# Nanobody substitutions against a shikimate 5-dehydrogenase-like protein

The target was a shikimate 5-dehydrogenase-like protein from Pseudomonadota, possibly just one domain of it. The site spanned two helices, several strands and nearby loops, including the end of the chain.

Target sequence: MINKDTQLCMSLSGRPGNFGTMFHNYLYEKLGLNFIYKAFTTQDIEYAVKGVRALGIRGCAVSMPFKESCMPFLDEIHPSAQAIESVNTIVNDNGFLRAYNTDYIAIVKLIEKYRLDKMHG

Starting nanobody (VHH): QVQLVESGGGSVQPGESLRLSCQASGRFFFINIMAWYRQAPGKQRELVARIGNNGRETYGDSAWGRFTISRDNTRNTVYLQMTSLNVEDTAVYYCNGVTFIGFFGLPGEEYWGRGTQVTVSS

Co-folded model of the target and the binder:
């Protein structure tokens, strides 16, 4: 049940769809996480990112066309996003905005797994 | 910065009950999922029960129907009420807490307590 402690995550894309919203809200409920998720678009990426900070929005997924244009308004860019100059995830830690690229993180974990499998102990 | 301290373990006879407690330092609702695990000598650690900060409870097969997990946010405490204990429940019980950042592709932080012994013997 949504209450005053429910945290909001959102997305920003040029053409918001329903999949991310349905996927996240389903999993939040299944796993007992007091979060909700809503997809948005914007005509002003600067003010949208400032809104994430100002409203205490916990996180913001980012897709085309905002993956690069959001970067100037962030406080820190994680190496995963820096390496490919593309952000897909913003995390808000009490007003401090950190950017990540979770696709890059997933790829690195797969490479590490394959190396471990090839080493055979 | 989060520390988890278990208490309430001890020795009991089969059929008796125990209530375990786990107190978290700091604000309890910052830990999104709290859980109890147990490990008997020579066995792998297994999930006993899990509770999310939205109140959803999940139970492992060994706990189903006998154990109840609950949390009290005002005391930063999670509980495991164990009933109908048998000798197979003898183990060290560990409190576990996991944080969640909002997205599934990002790692949260995981915390473990030092454990509390539960011994069931006739």
């Amino acid at each position: 049940m949504i209450n005053k402690d429910t945290q909001l995550c959102m997305s920003l894309s040029g053409r918001p769809g329903n999949f991310g919203t349905m996927f996240h809200n389903y999993l939040y409920e299944k796993l007992g996480l007091n979060f909700i998720y809503k997809a948005f678009t914007t005509q002003d990426i600067e003010y949208a990112v400032k809104g994430v900070r100002a409203l205490g929005i916990r996180g913001c997924a980012v897709s085309m066309p905002f993956k690069e244009s959001c970067m100037p308004f962030l406080d820190e860019i994680h190496p995963s996003a820096q390496a490919i100059e593309s952000v897909n995830t913003i995390v808000n830690d009490n007003g401090f905005l950190r950017a990540y690229n979770t696709d890059y993180i997933a790829i690195v974990k797969l490479i590490e797994k394959y190396r471990l499998d090839k080493m055979h102990g | 910065q989060v520390q988890l301290v278990e208490s309430g373990g001890g020795s009991v006879q089969p059929g008796e009950s125990l209530r375990l407690s786990c107190q978290a330092s700091g604000r309890f609702f910052f830990i999104n999922i709290m859980a109890w695990y147990r490990q008997a000598p020579g066995k792998q650690r297994e999930l006993v029960a899990r509770i999310g900060n939205n109140g959803r409870e999940t139970y492992g097969d060994s706990a189903w129907g006998r154990f109840t997990i609950s949390r009290d946010n005002t005391r930063n405490t999670v509980y495991l009420q164990m009933t109908s204990l048998n000798v197979e429940d003898t183990a060290v019980y560990y409190c576990n807490g996991v944080t969640f950042i909002g997205f599934f592709g990002l790692p949260g932080e995981e915390y473990w307590g030092r454990g509390t012994q539960v011994t069931v013997s006739s």

All structures and outcomes here were predicted, and no affinity was measured. Numbering runs sequentially along each chain rather than following an antibody scheme. Each variant was built on and compared with the best design so far, called the reference. Substitutions always refer to the nanobody.

## G105F and L106F

Modelling G105F with L106F gave greatly impaired binding. In CDR3, Gly105 had grazed target Thr102, while Leu106 lay against target Tyr100 and Thr102. The variant had no reliable placement on the target. Adjacent rings may have crowded the loop, but neither substitution was tested alone.

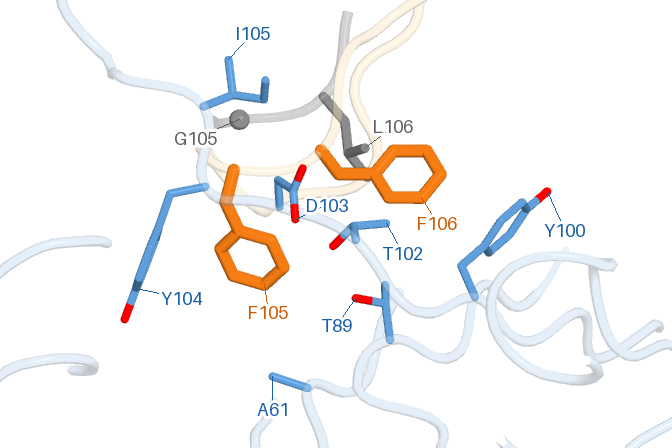
G105F and L106F near target Thr89, Tyr100 and Thr102, with old side chains in gray, new ones in orange and target residues in blue. Only one of the repeated predictions is pictured each time, with dashes for its possible hydrogen bonds; the discussion ignores those that don't recur across predictions.

## G105N

For G105N, the predicted effect on binding was favorable. Where glycine had offered almost nothing, asparagine hydrogen-bonded to target Thr102 and the Asp103 backbone, and touched target Ile105. A small amide, able to donate and accept hydrogen bonds, apparently suited this polar patch. The nanobody's Arg50 also gained a bond to the target Tyr114 backbone. This variant became the reference.

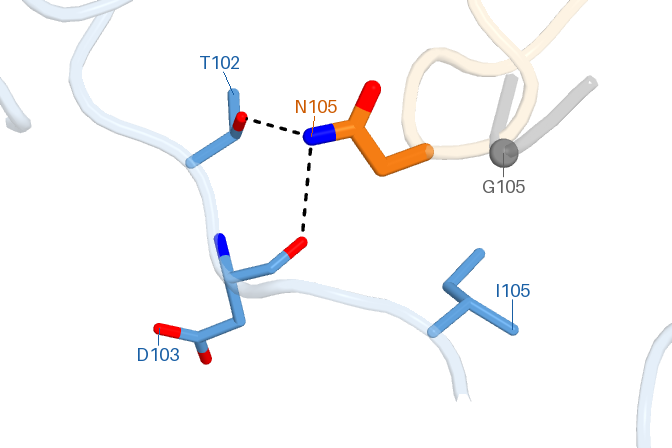
G105N beside target Thr102, Asp103 and Ile105.

## R56I

Under R56I, the interface was predicted to become much weaker. Arg56 in CDR2 had formed a salt bridge with target Glu29 and hydrogen bonds to the backbones of target Lys30 and Gly121. Isoleucine kept only a contact with target Gly32. Those polar interactions evidently outweighed any repulsion between arginine and Lys30.

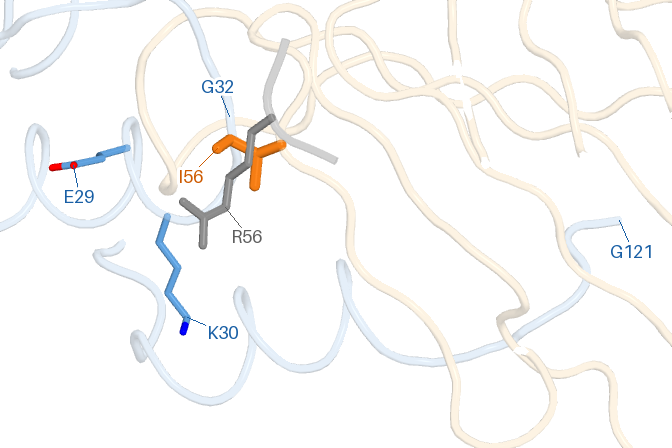
R56I among target Glu29, Lys30, Gly32 and Gly121.

## T58R and N105V

The T58R/N105V variant showed sharply reduced binding in the model. In CDR2, Arg58 retained threonine's contact with target Met119 and added a hydrogen bond to the target Gly121 backbone. Val105, however, lost asparagine's hydrogen bonds and made no lasting contact. That loss was a plausible cause, although the nanobody also shifted and the two effects could not be separated.

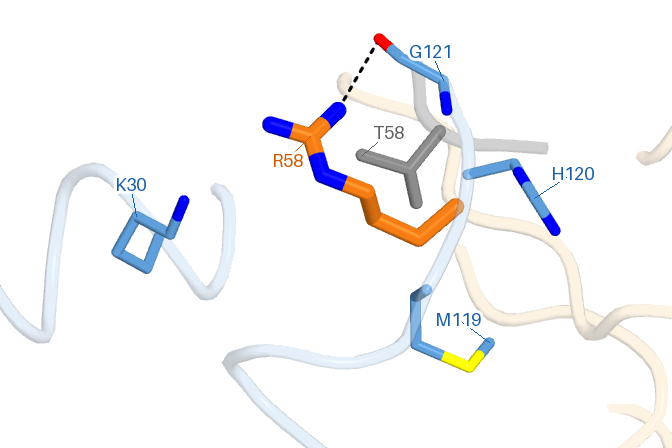
T58R near target Met119, His120 and Gly121.

## F103N

F103N was predicted to be a far worse binder than the reference. Phe103 in CDR3 had rested on target Cys9, Gly59, Cys60, Ala61 and Thr89. Asparagine hydrogen-bonded to the backbones of target Met10 and Cys60, but of that packing only Gly59 remained. The small residues lining this surface probably left room that a broad ring filled better than an amide.

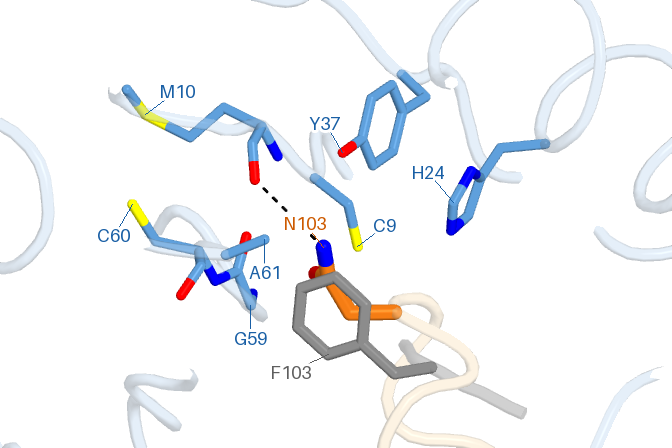
F103N with target Cys9, Met10, Gly59, Cys60 and Ala61.

## N54Q and F104Y

Computed binding was severely impaired with N54Q and F104Y, and no dependable complex emerged. Asn54 in CDR2 had made a backbone-to-backbone hydrogen bond with target Gly32. Phe104 in CDR3 had sat among target His24, Leu27, Tyr28, Leu31, Leu33 and Leu110. A hydroxyl could be costly in such greasy surroundings, but the longer side chain at 54 might equally have been responsible.

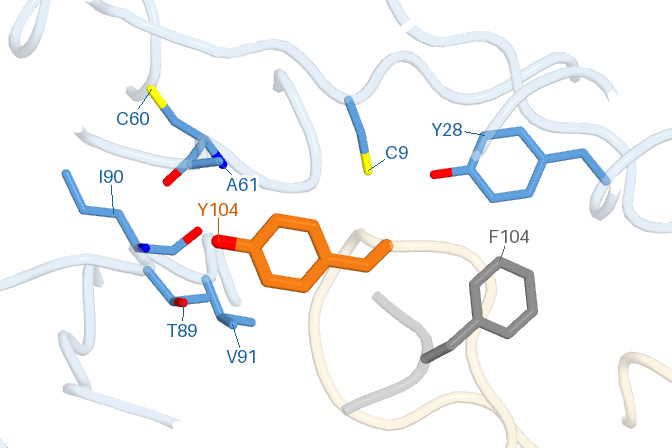
F104Y, with the variant overlaid on the earlier design's pose, shown with target Tyr28, Cys60, Ala61 and Thr89.

## R50Y

Modelling R50Y gave improved binding. Arg50 in CDR2 had hydrogen-bonded to the target Tyr114 backbone, whereas tyrosine packed against target Leu31, Tyr114 and Met119. Covering these hydrophobic side chains seemed worth more than the lost bond. The nanobody's Leu47 also reached target Tyr114, and its Asn105 gained a hydrogen bond to target Thr89. R50Y joined G105N in the reference.

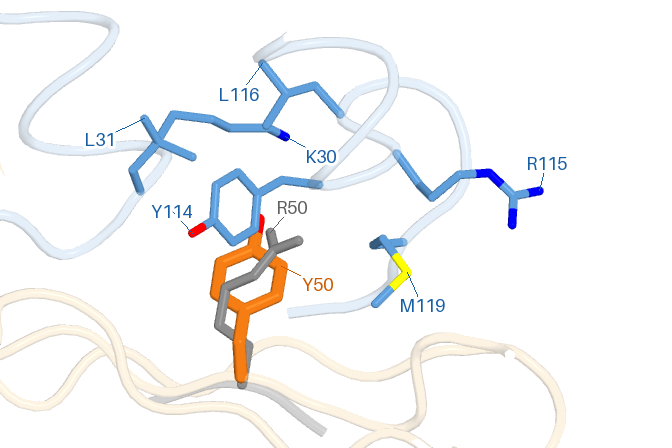
R50Y beside target Leu31, Tyr114 and Met119.

## R56E

For R56E, the binding prediction was strongly unfavorable. In this reference, Arg56 hydrogen-bonded to the backbones of target Glu29 and Gly121. Glutamate, like isoleucine earlier, touched only target Gly32. A negative charge might have been expected to suit nearby target Lys30, but both replacements suggested that the position needed a long hydrogen-bond donor.

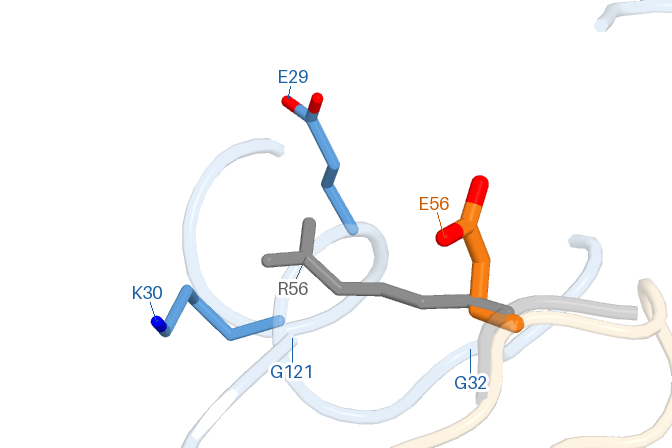
R56E among target Glu29, Lys30, Gly32 and Gly121.

## Y50W and N54D

With Y50W and N54D, the modelled interface became far weaker. Tyr50 had covered target Leu31, Tyr114 and Met119, and Asn54 had lain against target Gly32 and Asn34. The variant found no convincing position, leaving no new contacts to interpret. Either tryptophan's bulk or aspartate's charge could have contributed.

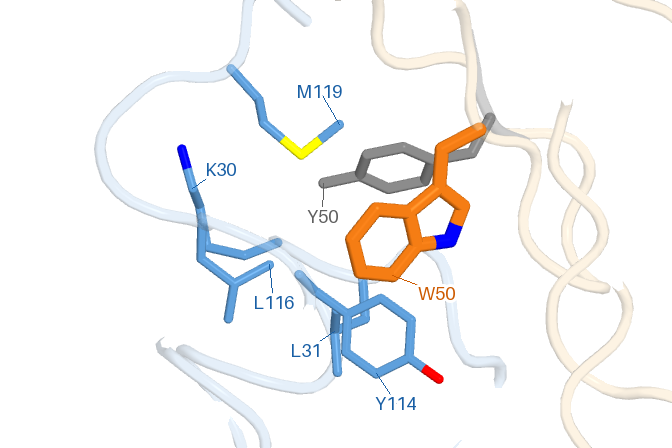
Y50W near target Leu31, Tyr114 and Met119.

## V98L

The V98L variant showed essentially unchanged binding in the prediction. Val98 in CDR3 had only brushed target Lys113 and Tyr114, and the longer leucine settled against Tyr114. This extra contact brought no clear benefit, so the reference kept valine.

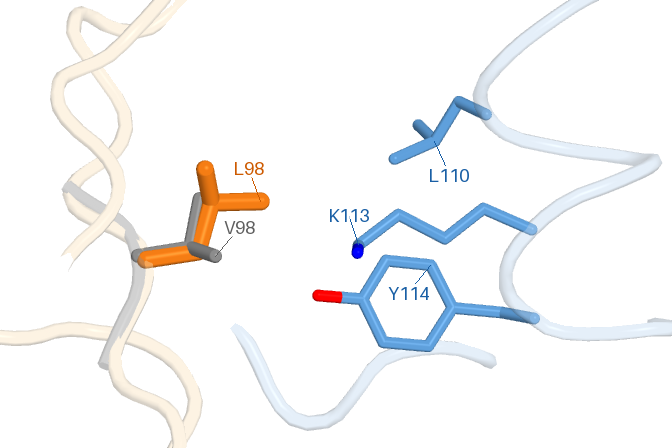
V98L near target Leu110, Lys113 and Tyr114.

## Y50F

Y50F was predicted to bind about as well as the reference. Phenylalanine met the same target residues as tyrosine: Leu31, Tyr114 and Met119. This suggested that the ring did the work and the hydroxyl was dispensable. Tyr50 stayed.

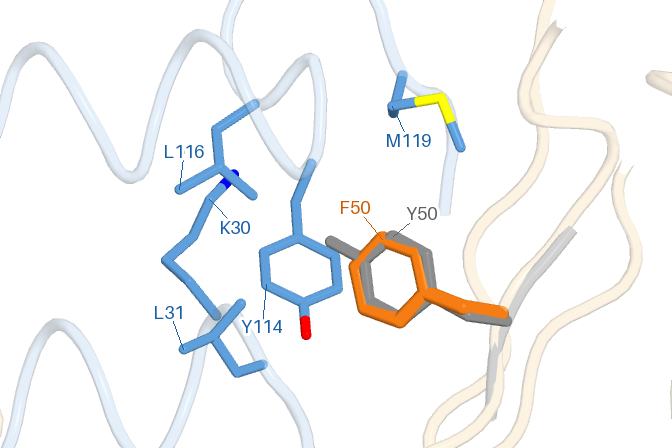
Y50F beside target Leu31, Tyr114 and Met119.

## F100Y and F104L

Predicted binding was heavily impaired by F100Y with F104L. In CDR3, Tyr100 left the phenylalanine's partners, target Tyr28, Leu33 and Phe35, for target Leu110 and Tyr114. Leu104 gained packing and a backbone hydrogen bond with target Ile107, but lost target His24, Leu31 and Leu33. The pair probably covered the hydrophobic surface less well, though neither substitution could be blamed individually.

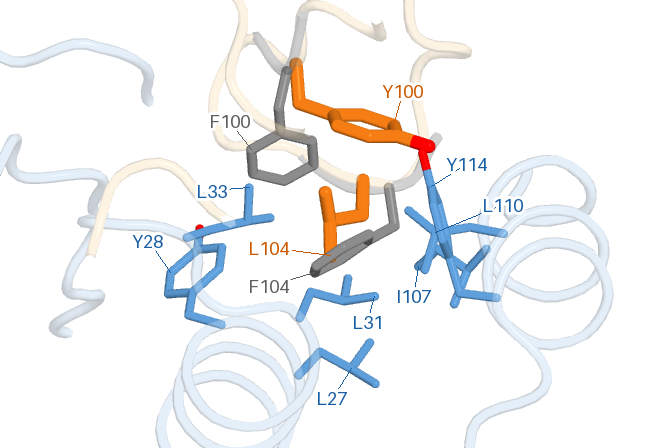
F100Y and F104L among target Leu27, Tyr28, Leu33, Ile107, Leu110 and Tyr114.

## N32R and F103V

Modelling N32R with F103V gave greatly impaired binding. In CDR1, Arg32 kept asparagine's contact with target Leu33 and added target Phe35 and a hydrogen bond to target Gln7, but approached the like charge of target Arg58. Val103 retained only target Gly59 from the ring's broad footprint. That resembled F103N and again pointed to lost packing, although charge repulsion may have contributed.

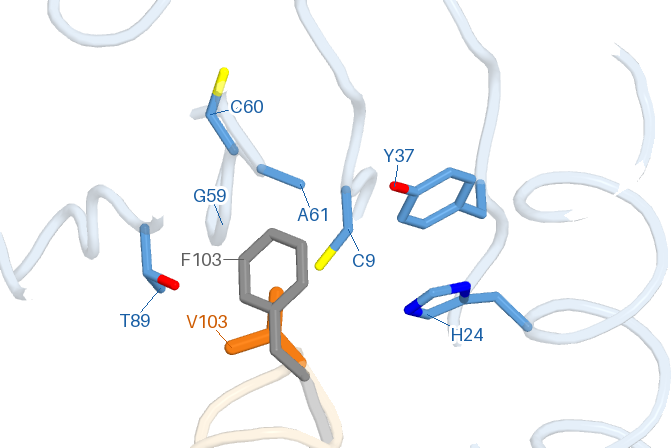
F103V with target Cys9, Tyr37, Gly59, Cys60, Ala61 and Thr89.

## I33Y and N53L

For I33Y with N53L, the computed result was strongly unfavorable. Ile33 in CDR1 had touched target Leu33 and Tyr114, while Asn53 in CDR2 had hydrogen-bonded to the backbones of target Gly32 and Asn34. No trustworthy complex was obtained. Crowding at 33 and loss of the amide at 53 were both possible explanations.

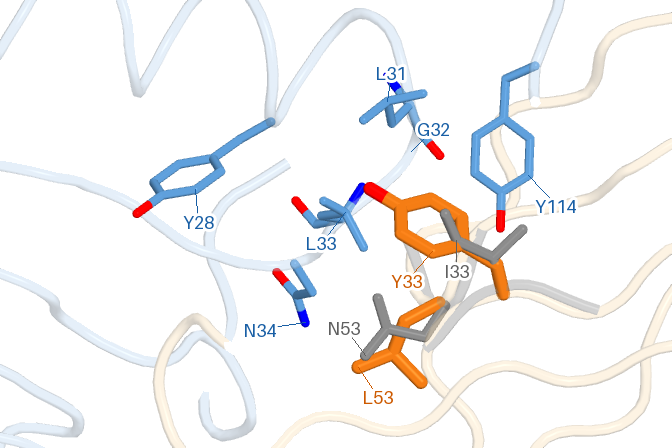
I33Y and N53L, with the variant overlaid on the earlier design's pose, near target Gly32, Leu33, Asn34 and Tyr114.

## I101T and L106V

Under I101T and L106V, the interface was predicted to strengthen. In CDR3, Thr101 kept isoleucine's contact with target Val91 but lost a backbone hydrogen bond to target Arg58. Val106 still touched target Thr89 and Tyr100, while trading target Thr102 for Val91. Nearby, the nanobody's Phe100 gave up target Tyr28 and gained Leu110 and Tyr114. Smaller side chains may have let the loop settle better, but the contacts offered no clear explanation. Both substitutions entered the reference, with the credit undivided.

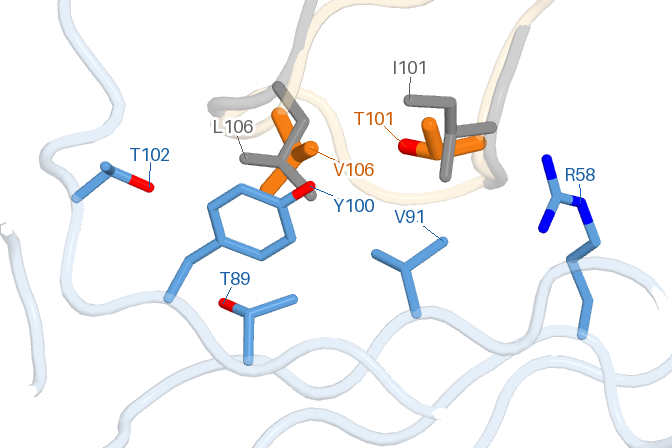
I101T and L106V near target Arg58, Thr89, Val91, Tyr100 and Thr102.

## G102L

The G102L variant showed much lower predicted binding. Gly102 in CDR3 had hydrogen-bonded through its backbone to target Tyr28. Leucine touched target Cys9 and Gly59 instead, and the nanobody's Asn105 lost a bond to the target Thr102 backbone. Glycine probably permitted a close approach or a turn that leucine could not.

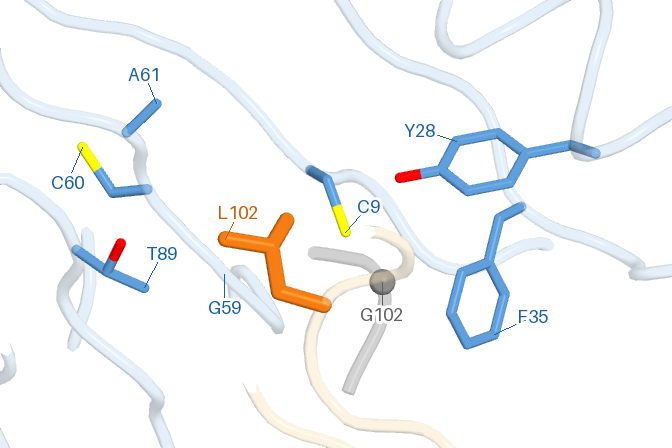
G102L near target Cys9, Tyr28 and Gly59.

## Y50R

The reversion Y50R was predicted to bind worse than the reference. Arginine recovered its bond to the target Tyr114 backbone and touched Leu31 and Tyr114, but lost target Met119. The nanobody's Ile33 and Leu47 also lost contact with Tyr114. This supported the idea that a ring at 50 held a hydrophobic cluster together.

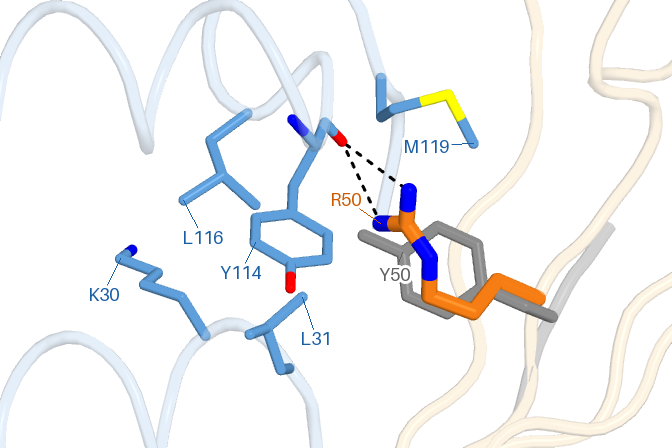
Y50R beside target Leu31, Tyr114 and Met119.

## Y59R

Modelled binding was impaired under Y59R. Tyr59 in CDR2 had formed a backbone-to-backbone hydrogen bond with target His120, which arginine hardly reached. The nanobody's Arg56 also lost its contacts with target Lys30 and Gly32. Tyrosine may therefore have helped indirectly, by positioning this stretch of backbone.

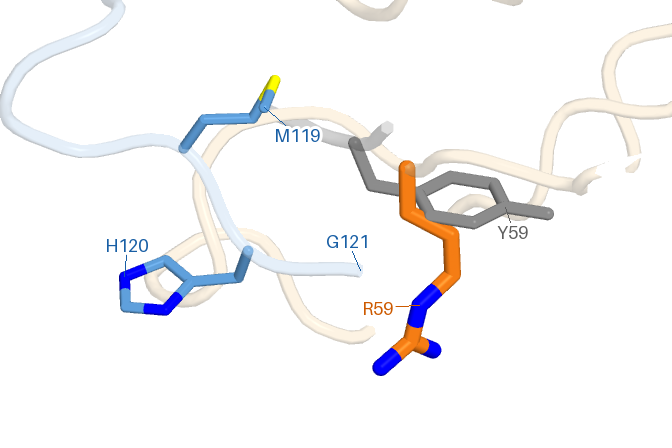
Y59R near target Met119, His120 and Gly121.

## The final design

The best design carried R50Y, I101T, G105N and L106V. It had a confidently modelled interface and was predicted to bind far better than the starting nanobody.

Final sequence: QVQLVESGGGSVQPGESLRLSCQASGRFFFINIMAWYRQAPGKQRELVAYIGNNGRETYGDSAWGRFTISRDNTRNTVYLQMTSLNVEDTAVYYCNGVTFTGFFNVPGEEYWGRGTQVTVSS

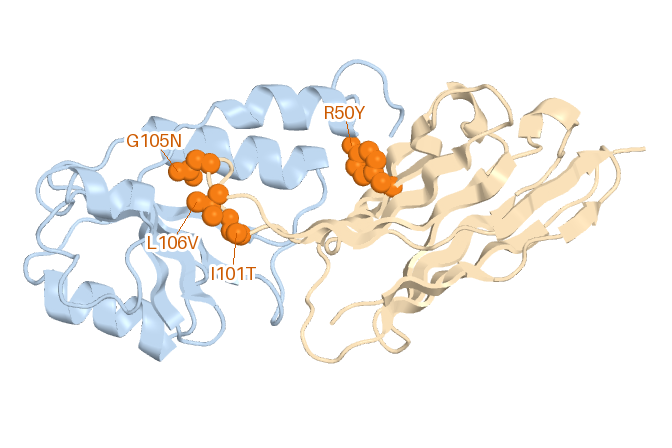
The final complex, with the target in pale blue, the nanobody in pale orange and side chains that differ from the start as orange spheres.

## What this target wants from a binder

The predictions favored a hydrophobic CDR3 core. Phe103 covered the strand surface around target Cys9 and Gly59 to Ala61, while Phe100 and Phe104 met the leucines and aromatics around target Leu33 and Leu110. Beside them, the models preferred glycine at 102, asparagine at 105 for hydrogen bonding around target Thr102, and the compact Thr101/Val106 pair against target Val91.

In CDR2, they favored tyrosine or phenylalanine at 50 against target Tyr114 and Met119, arginine at 56 to reach the target backbone, and tyrosine at 59 alongside target His120. Asn53 and Asn54 held the loop at target Gly32 to Asn34, though they were only changed in paired substitutions.

The predictions argued against shrinking Phe103, adding bulk at 102, or replacing Arg56 with a hydrophobic or acidic residue. Extra contacts were no guarantee of better predicted binding, especially when they displaced ring packing or existing hydrogen bonds.